Minibinder variants against an acyl-CoA thioesterase

An exposed strand edge poses a mixed chemical problem: its backbone amides and carbonyls need hydrogen-bond partners, while the nonpolar side chains around it favor burial. This site, on an acyl-CoA thioesterase from Alphaproteobacteria, has such an edge, flanked by a helix and loops. All structures and outcomes here are computed, and none has been confirmed by experiment.

Target sequence: MNTLVEKCGRQPSIRTVPMPSDLNANGHIFGGWILSQMDLAAGGEAISYCNGPVATVAITGMQFHQPVLPGDLLSVYTDVVKVGTTSITIHIEVMVLRRGNDKEIKVTEGDFVFVSLDEAHRPKKIDKEA

Starting binder: MTLRELLAEARRQGDESLSAFLVVARLGENPKARIRPDGELELRYEADGFPKVFTIAVPDPESELVRRVRAALSQ

Folding the sequences together gives this model.
């Protein structure tokens, strides 16, 4: 019982490892790097939903529960939780699988709000299938 | 205190939420901070041609470090 499927179970939007250049002086991965991974993951889901480019306009409810350490396998899970006229809200959970553990632990969470854009980088109406 | 010094202090205290907040504040344009009615610390800034909002939960909105961050980003 040592495969990623057996230990994680969920399909992540991003699965990656932090690199040594991402460490702060305390040996923890910079929160800014973690934010960038969250933005990439949620942005990908937002692009897919909106069928086009998006821009991040808000990040709310951010809380870090646990540090990210070198050697962690980081997984970012995303869900669409709200669709407005030109905006979409994606809930994000960041989990890590740490060496020696059988289960992921939660590192952080938050909500990212994106605006759907047209080719001229102006807000575009989202097709909600209604 | 400068945003750089505040970030160093937040990292020293192990406050990852406030550290992330300060990283964004240093990279954004025209950053301004306030405490929301619900107690969250809110950053408003500009980036990529858009106004943006970033909020974090803070255990103590009146802590010395949070007060210094608010003062450094007041407007």
């Amino acid at each position: 019982m040592n495969t990623l499927v057996e230990k994680c179970g969920r399909q992540p939007s991003i699965r990656t490892v932090p690199m040594p250049s991402d460490l702060n002086a305390n040996g923890h991965i910079f929160g800014g790097w973690i934010l960038s991974q969250m933005d990439l993951a949620a942005g990908g889901e937002a692009i897919s939903y909106c069928n086009g480019p998006v821009a991040t306009v808000a990040i709310t409810g951010m809380q870090f529960h646990q540090p990210v350490l070198p050697g962690d396998l980081l997984s970012v899970y995303t869900d669409v939780v709200k669709v407005g006229t030109t905006s979409i809200t994606i809930h994000i959970e960041v989990m890590v699988l740490r060496r020696g553990n059988d289960k992921e632990i939660k590192v952080t969470e938050g909500d990212f709000v994106f605006v759907s854009l047209d080719e001229a980088h102006r807000p575009k109406k989202i097709d909600k299938e209604a | 205190m400068t945003l750089r010094e505040l970030l160093a202090e937040a990292r020293r205290q192990g406050d990852e939420s406030l550290s992330a907040f300060l990283v964004v504040a240093r990279l954004g344009e025209n950053p301004k901070a306030r405490i929301r009615p619900d107690g969250e610390l809110e950053l408003r800034y500009e980036a990529d041609g858009f106004p943006k909002v970033f909020t974090i939960a803070v255990p103590d909105p009146e802590s010395e470090l949070v007060r210094r961050v608010r003062a450094a980003l007041s407007q």

The 75-residue binder lays its third strand along target residues 56 to 62, while its first two helices reach target Phe30 and Phe64, respectively. Each variant is made from the current lead and compared with it. Mutations are always in the binder, and target residues are marked as such.

The first variant has histidine in place of Lys52, which lies against target Thr56 and Val57 and hydrogen-bonds to that threonine's backbone. Predicted engagement of the target wanes, so the starting design remains the lead. The variant cannot be placed reliably on the target. Histidine may lack the reach to make lysine's hydrogen bond.

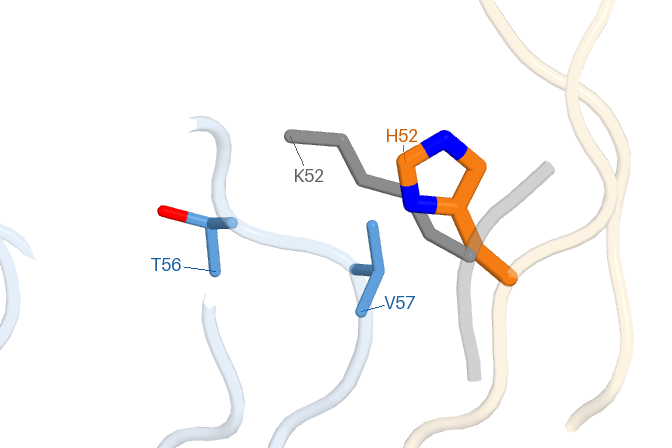
Histidine in place of Lys52 beside target Thr56 and Val57, with the old side chain gray, the new one orange and target residues blue. Each close-up shows one of several predicted models, with close polar atoms joined by dashes; the text counts only contacts that most of the models share.

Next comes serine in place of Glu16, a second-helix residue resting on target Phe64. Following this mutation, the binder is expected to bind far more tightly, and it becomes the current lead. Serine keeps the same contact, and the gains appear elsewhere: Asp48 makes a backbone hydrogen bond to target His121, Phe50 also reaches that histidine, and Ile56 meets target Met62. A small, uncharged side chain beside the aromatic ring probably lets the whole binder seat better.

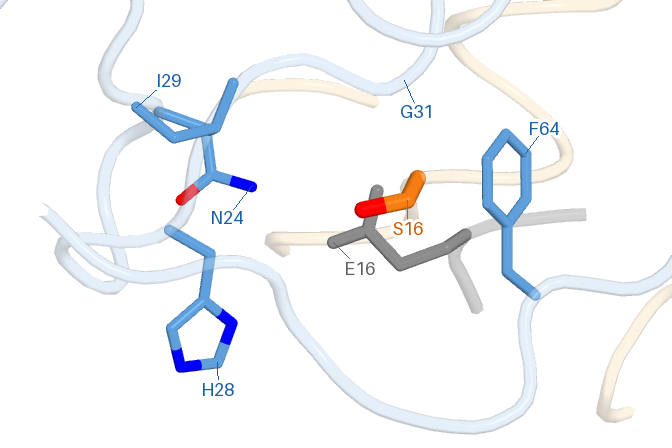
Serine in place of Glu16, near target His28, Gly31 and Phe64.

Another variant combines asparagine in place of Ser16, threonine in place of Ala20 and phenylalanine in place of Ile56. All three old residues touch target Phe64, and Ile56 also touches target Met62. The combination leaves the predicted hold looser and is dropped. Asn16 and Thr20 add hydrogen bonds to the backbone of target Ile29 and Gly32, respectively, but Asp48 loses its bond to target His121. The added bulk may shift the binder, trading distant contacts for local ones.

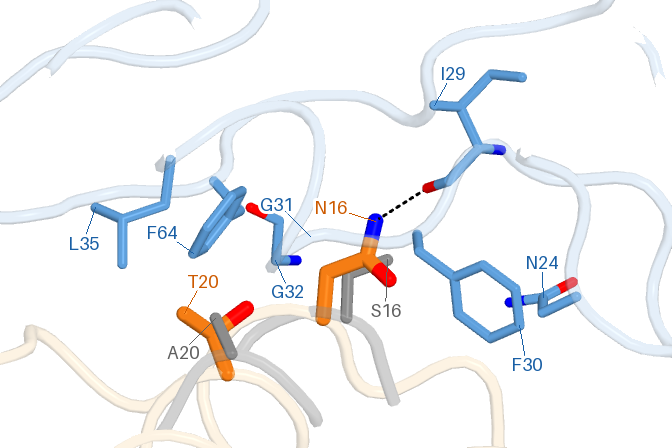
Threonine in place of Ala20 and asparagine in place of Ser16, near target Ile29, Gly32, Leu35 and Phe64.

The next has isoleucine in place of Arg12, glutamine in place of Lys52 and valine in place of Phe54. Arg12 only grazes target Ala25, Lys52 bonds to target Thr56, and Phe54, on the third strand, sits among target Leu35, Ile59 and Met62. Modeling suggests that binding loosens greatly, and the lead stands. No dependable arrangement emerges. Shrinking Phe54 and replacing Lys52 are both plausible causes.

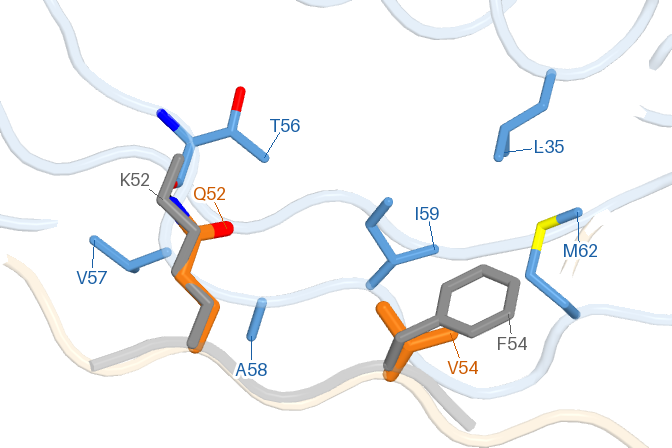
Glutamine in place of Lys52 and valine in place of Phe54, near target Leu35, Thr56, Ile59 and Met62.

Isoleucine in place of Phe54 changes only the residue facing target Leu35, Ile59 and Met62. According to the prediction, this variant binds far worse, and it is not kept. Of those partners, isoleucine retains only target Ile59, although Val53 gains contact with target Ala58. Hydrophobicity alone seems insufficient: the patch appears to need the reach of the flat ring.

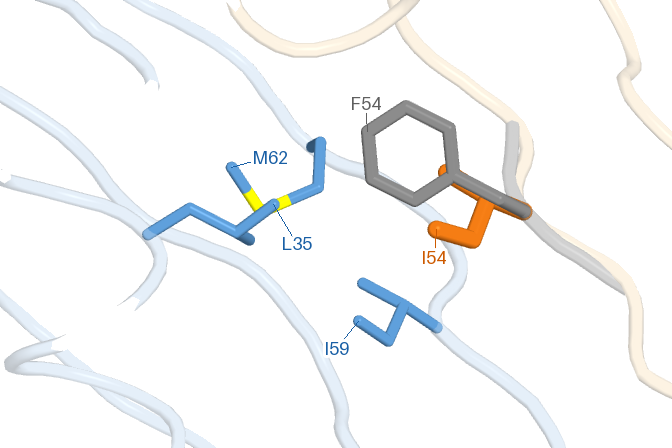
Isoleucine in place of Phe54, with target Leu35, Ile59 and Met62.

A further variant carries histidine in place of Ser17, tryptophan in place of Phe54 and leucine in place of Ala57. Ser17 brushes target Phe64, Phe54 covers the nonpolar patch, and Ala57, just past the strand, pairs with the backbone of target Met62. The model flags a possible large loss of affinity, so the lead is unchanged. It offers no trustworthy complex. Tryptophan may be too large for the patch, though its effect is not isolated.

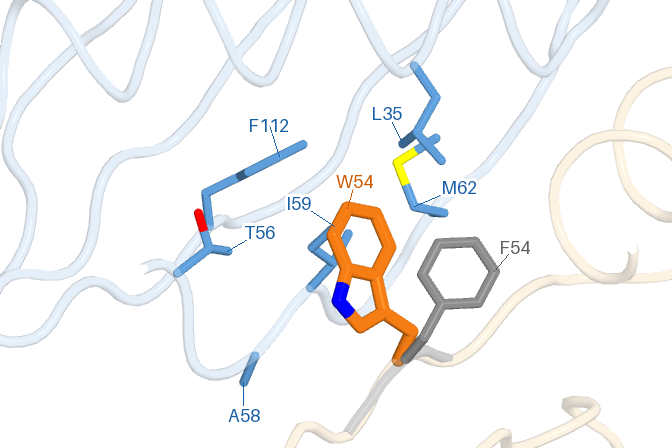
Tryptophan in place of Phe54, laid onto the earlier design's pose near target Leu35, Ile59, Met62 and Phe112.

Glutamine in place of Arg11 comes with glutamate in place of Ser16 and leucine in place of Phe50. Arg11 touches target Phe30, Ser16 touches target Phe64, and Phe50, early in the third strand, contacts target Ala55, Val57, Leu117 and His121. Computed engagement wanes sharply, and the set is dropped. Gln11 and Glu16 hydrogen-bond to target Asn26 and His28, respectively, but Leu50 only skims target Ala55, and Asp48 and Ile56 lose their contacts. Restoring glutamate probably undoes the seating that serine allowed.

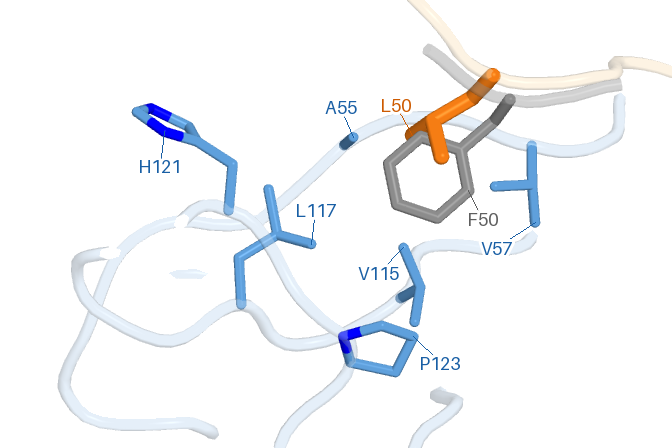
Leucine in place of Phe50, with target Ala55, Val57, Leu117 and His121.

The next variant has glutamate in place of Phe50, which occupies that same cluster, and valine in place of Ile56, which lies on target Met62 and Phe64. With these mutations the binder is expected to bind far less tightly, and the lead stays. Its position on the target is uncertain. The cost of putting a carboxylate among mostly nonpolar residues is a likely explanation.

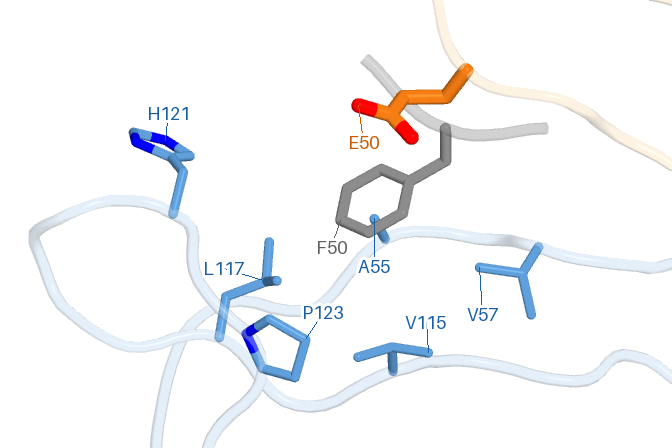
Glutamate in place of Phe50, with target Ala55, Val57, Leu117 and His121.

Glutamine in place of Arg11 is then paired with valine in place of Ile56. The arginine rests on target Phe30, and the isoleucine on target Met62 and Phe64. The pair leaves the predicted hold tighter, and both mutations enter the current lead. The new residues keep the same partners, so contacts do not explain the gain. Each appeared earlier in a losing variant, which shows how little a combination says about any one member.

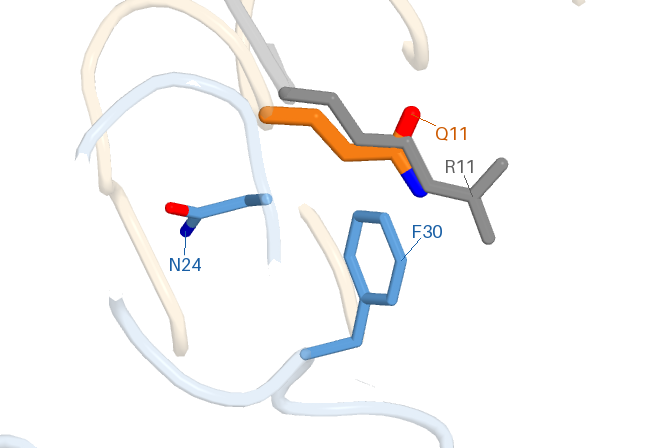
Glutamine in place of Arg11, beside target Asn24 and Phe30.

Tyrosine in place of Thr55 alters a strand residue that pairs with the backbone of target Ile59 and Met62 and also hydrogen-bonds to that of target Gly61. The modeled complex suggests much looser binding, and threonine stays. Tyrosine lies against target Thr60 but keeps only the bond to target Ile59, while Phe50 slips off target Val57. Threonine's short side chain probably holds its hydroxyl where it can support the strand pairing.

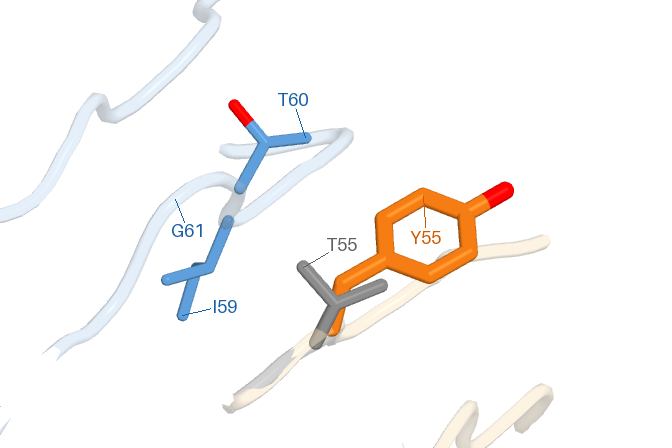
Tyrosine in place of Thr55, with target Ile59, Thr60 and Gly61.

Another variant brings aspartate in place of Ser19, phenylalanine in place of Val23 and serine in place of Ala57. On the second helix, Ser19 has no consistent partner and Val23 hardly reaches target Gly32, while Ala57 pairs with target Met62. According to the prediction, it binds better, and all three mutations join the current lead. Asp19 lies against target Phe30 and Gly31 and hydrogen-bonds to the backbone of target Gly31 and Gly32. Phe23 covers the latter glycine, and Ser57 keeps the backbone pairing. A carboxylate suits the free amides at the start of a helix, which may contribute here, but no mutation can be credited alone.

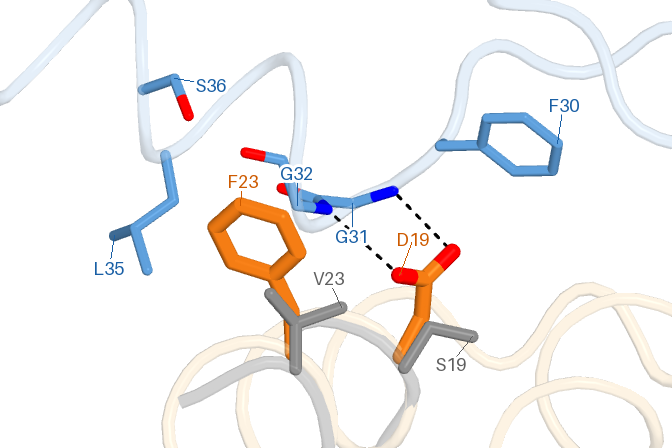
Aspartate in place of Ser19 and phenylalanine in place of Val23, near target Phe30, Gly31 and Gly32.

Next are lysine in place of Arg12, alanine in place of Ser16 and lysine in place of Phe54. Arg12 now makes a backbone hydrogen bond to target Asn26, Ser16 touches target Phe64, and Phe54 spans target Leu35, Ile59 and Met62. The prediction flags a possible large affinity loss, and none is kept. No reliable binding geometry is found. A charge in the nonpolar patch is the likeliest cause, though the others may contribute.

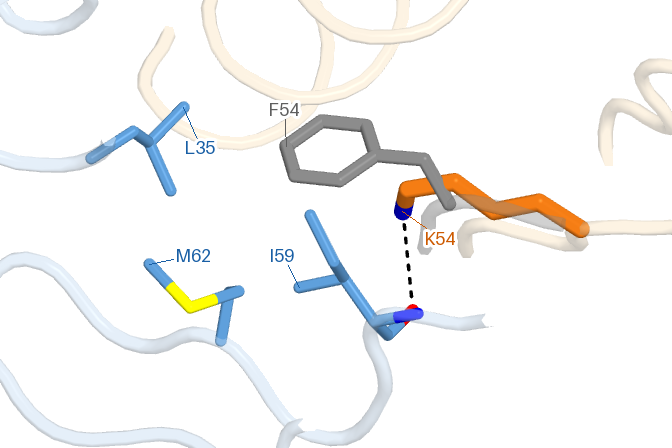
Lysine in place of Phe54, with target Leu35, Ile59 and Met62.

Isoleucine in place of Ser57 changes the loop residue paired with target Met62. Predicted engagement persists about unchanged, and the lead retains serine. Isoleucine preserves the pairing and adds contact with target Gln63. This position seems to work mainly through its backbone.

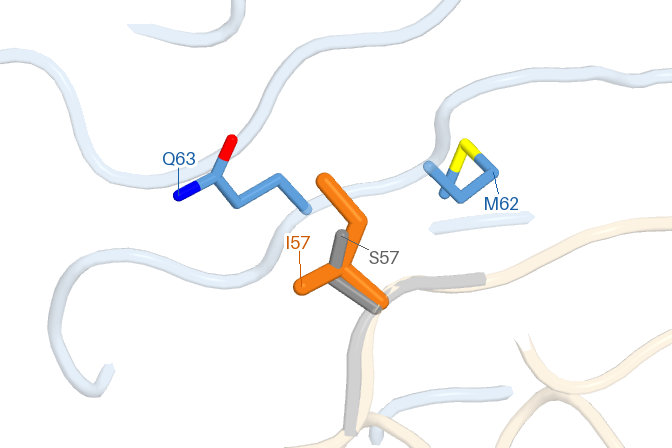
Isoleucine in place of Ser57, beside target Met62 and Gln63.

The following variant has alanine in place of Ser17, threonine in place of Phe23 and leucine in place of Phe50. Ser17 grazes target Phe64, Phe23 covers target Gly32, and Phe50 contacts target Ala55, Val57, Leu117 and His121. After these mutations the binder is expected to bind about as tightly as the current lead, which stays. Leu50 makes only glancing contacts and Asp48 loses its hydrogen bond, but Ala17 settles on target Phe64, Thr23 still meets target Gly32, and Ala20 shifts from target Gly31 to target Leu35. Helix contacts may compensate, or the ring at position 50 may matter less than its contacts imply.

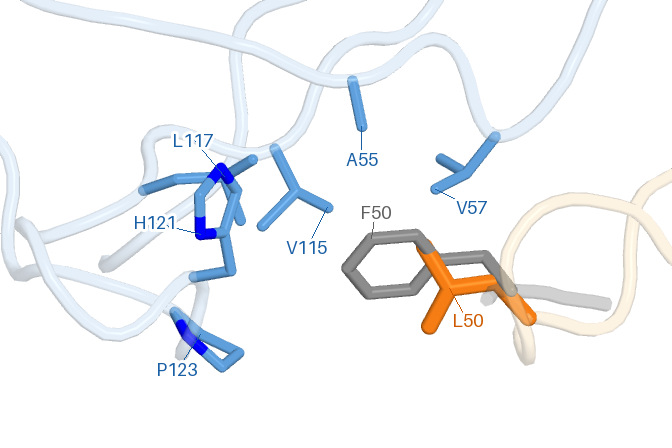
Leucine in place of Phe50, near target Ala55, Val57, Leu117 and Pro123.

Tyrosine in place of Val53 affects a residue whose backbone pairs with target Val57 and Ile59. It leaves the modeled hold about as it was and is not adopted. The pairing survives, and the ring adds contact with target Ala58 and Thr60. As at position 57, extra side-chain contact appears to add little.

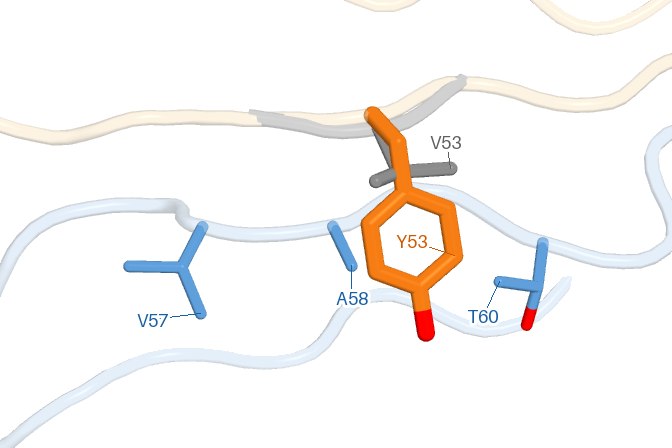
Tyrosine in place of Val53, with target Val57, Ala58 and Thr60.

Valine in place of Gln11 is combined with glutamate in place of Lys52 and asparagine in place of Val53. Gln11 touches target Phe30 and makes a backbone hydrogen bond to target Asn24, Lys52 bonds to target Thr56, and Val53 pairs with the target strand. The modeled complex suggests greatly loosened binding, so the lead stands. Asn53 keeps the pairing, but the bonds to target Asn24 and Thr56 disappear. Glutamate's side chain cannot donate a hydrogen bond to a backbone carbonyl, and asparagine favors strands less than valine does. Either could contribute.

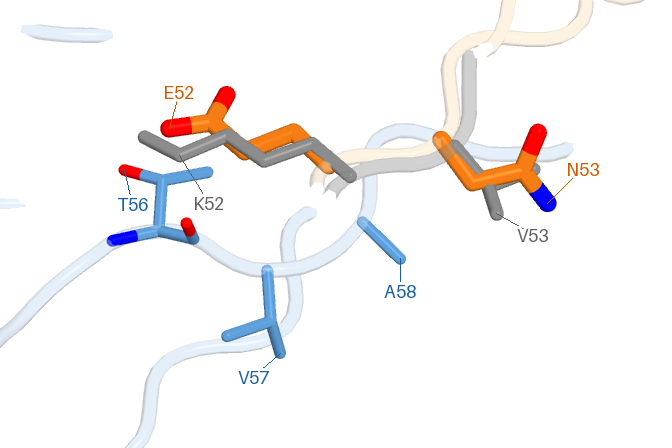
Asparagine in place of Val53 and glutamate in place of Lys52, with target Thr56, Val57 and Ala58.

Another variant has arginine in place of Lys52, which contacts target Thr56 and Val57, and asparagine in place of Val56, which contacts target Met62 and Phe64. It is predicted to bind far worse and is dropped. Arginine reproduces lysine's contacts, whereas Asn56 loses target Phe64 and neighboring Thr55 loses its backbone bond to target Met62. A polar residue at position 56 may fray this end of the pairing, although arginine cannot be cleared.

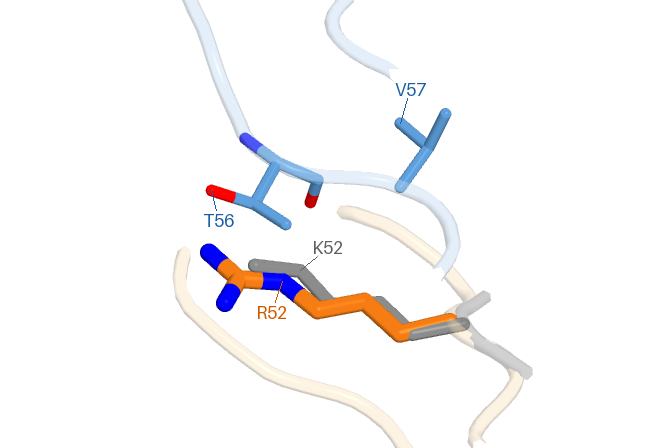
Arginine in place of Lys52, beside target Thr56 and Val57.

Tyrosine in place of Asp48 comes with tyrosine in place of Phe50 and arginine in place of Lys52. The loop residue Asp48 bonds to target His121, Phe50 sits in the cluster around target Leu117, and Lys52 bonds to target Thr56. The model flags a possible large drop in affinity, and the lead is retained. Tyr48 finds no lasting partner, Tyr50 exchanges the nonpolar contacts for a hydrogen bond to the backbone of target His121, and Arg52 again mimics lysine. The hydroxyl may draw ring 50 out of its cluster, but the three effects are not separated.

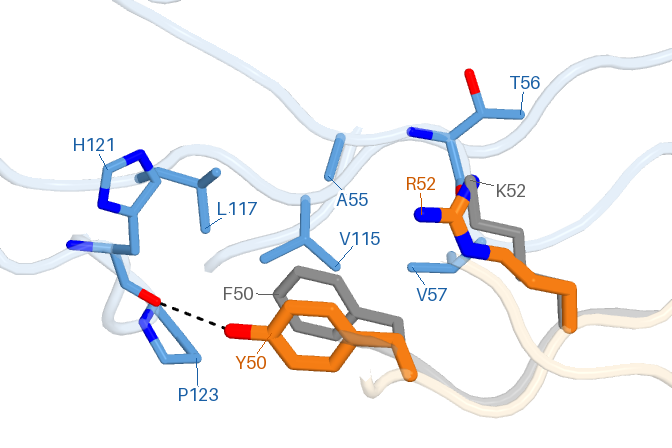
Tyrosine in place of Phe50 and arginine in place of Lys52, near target Thr56, Val57, Leu117 and His121.

Phenylalanine in place of Ser16 changes the helix residue resting on target Phe64. Predicted engagement wanes, and serine stays. The ring keeps that contact and also reaches target His28 and Pro67, but Ala20 loses target Gly31. Bulk here probably props the helix away from the target.

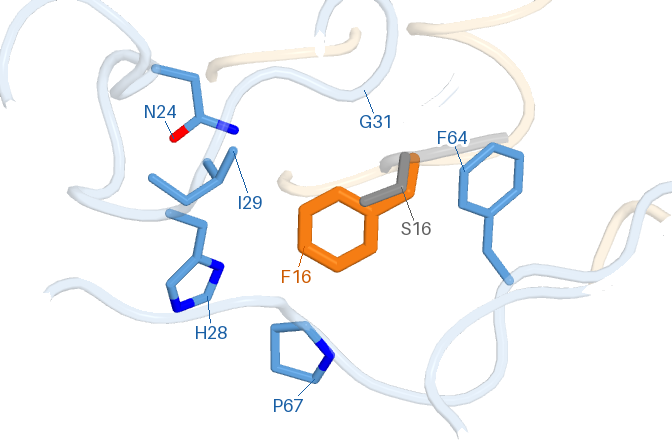
Phenylalanine in place of Ser16, near target His28, Gly31, Phe64 and Pro67.

The best design overall differs from the start by Gln11, Ser16, Asp19, Phe23, Val56 and Ser57. It is predicted to bind far better than the starting binder, and its interface is modeled with confidence.

Final binder: MTLRELLAEAQRQGDSSLDAFLFVARLGENPKARIRPDGELELRYEADGFPKVFTVSVPDPESELVRRVRAALSQ

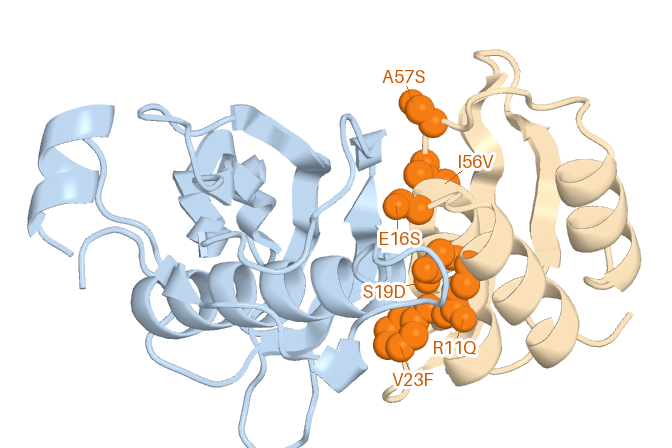
The whole final complex, with the target pale blue, the binder pale orange and side chains that differ from the start as orange spheres.

The predictions favor a binder whose strand pairs with the target's edge through the backbone of positions 53, 55 and 57. Positions 53 and 57 each accept a larger side chain, whereas position 55 prefers threonine to tyrosine. Phenylalanine at 54, spanning target Leu35, Ile59 and Met62, is the clearest side-chain preference, since even isoleucine falls far short. The predictions also favor lysine at 52 to reach the backbone of target Thr56, a compact nonpolar residue at 56 against target Met62 and Phe64, and a nonpolar residue at 50, where phenylalanine makes the fullest contact and leucine is tolerated in one combination.

On the helices, they favor a small residue, serine, at 16 beside target Phe64. Glutamine at 11, aspartate at 19 facing the backbone of target Gly31 and Gly32, and phenylalanine at 23 are supported only as parts of combinations. The changes to avoid are bulk or glutamate at 16, a large ring at 55 and replacement of Phe54 or Lys52, along with, less certainly, polar side chains at 50 and 56.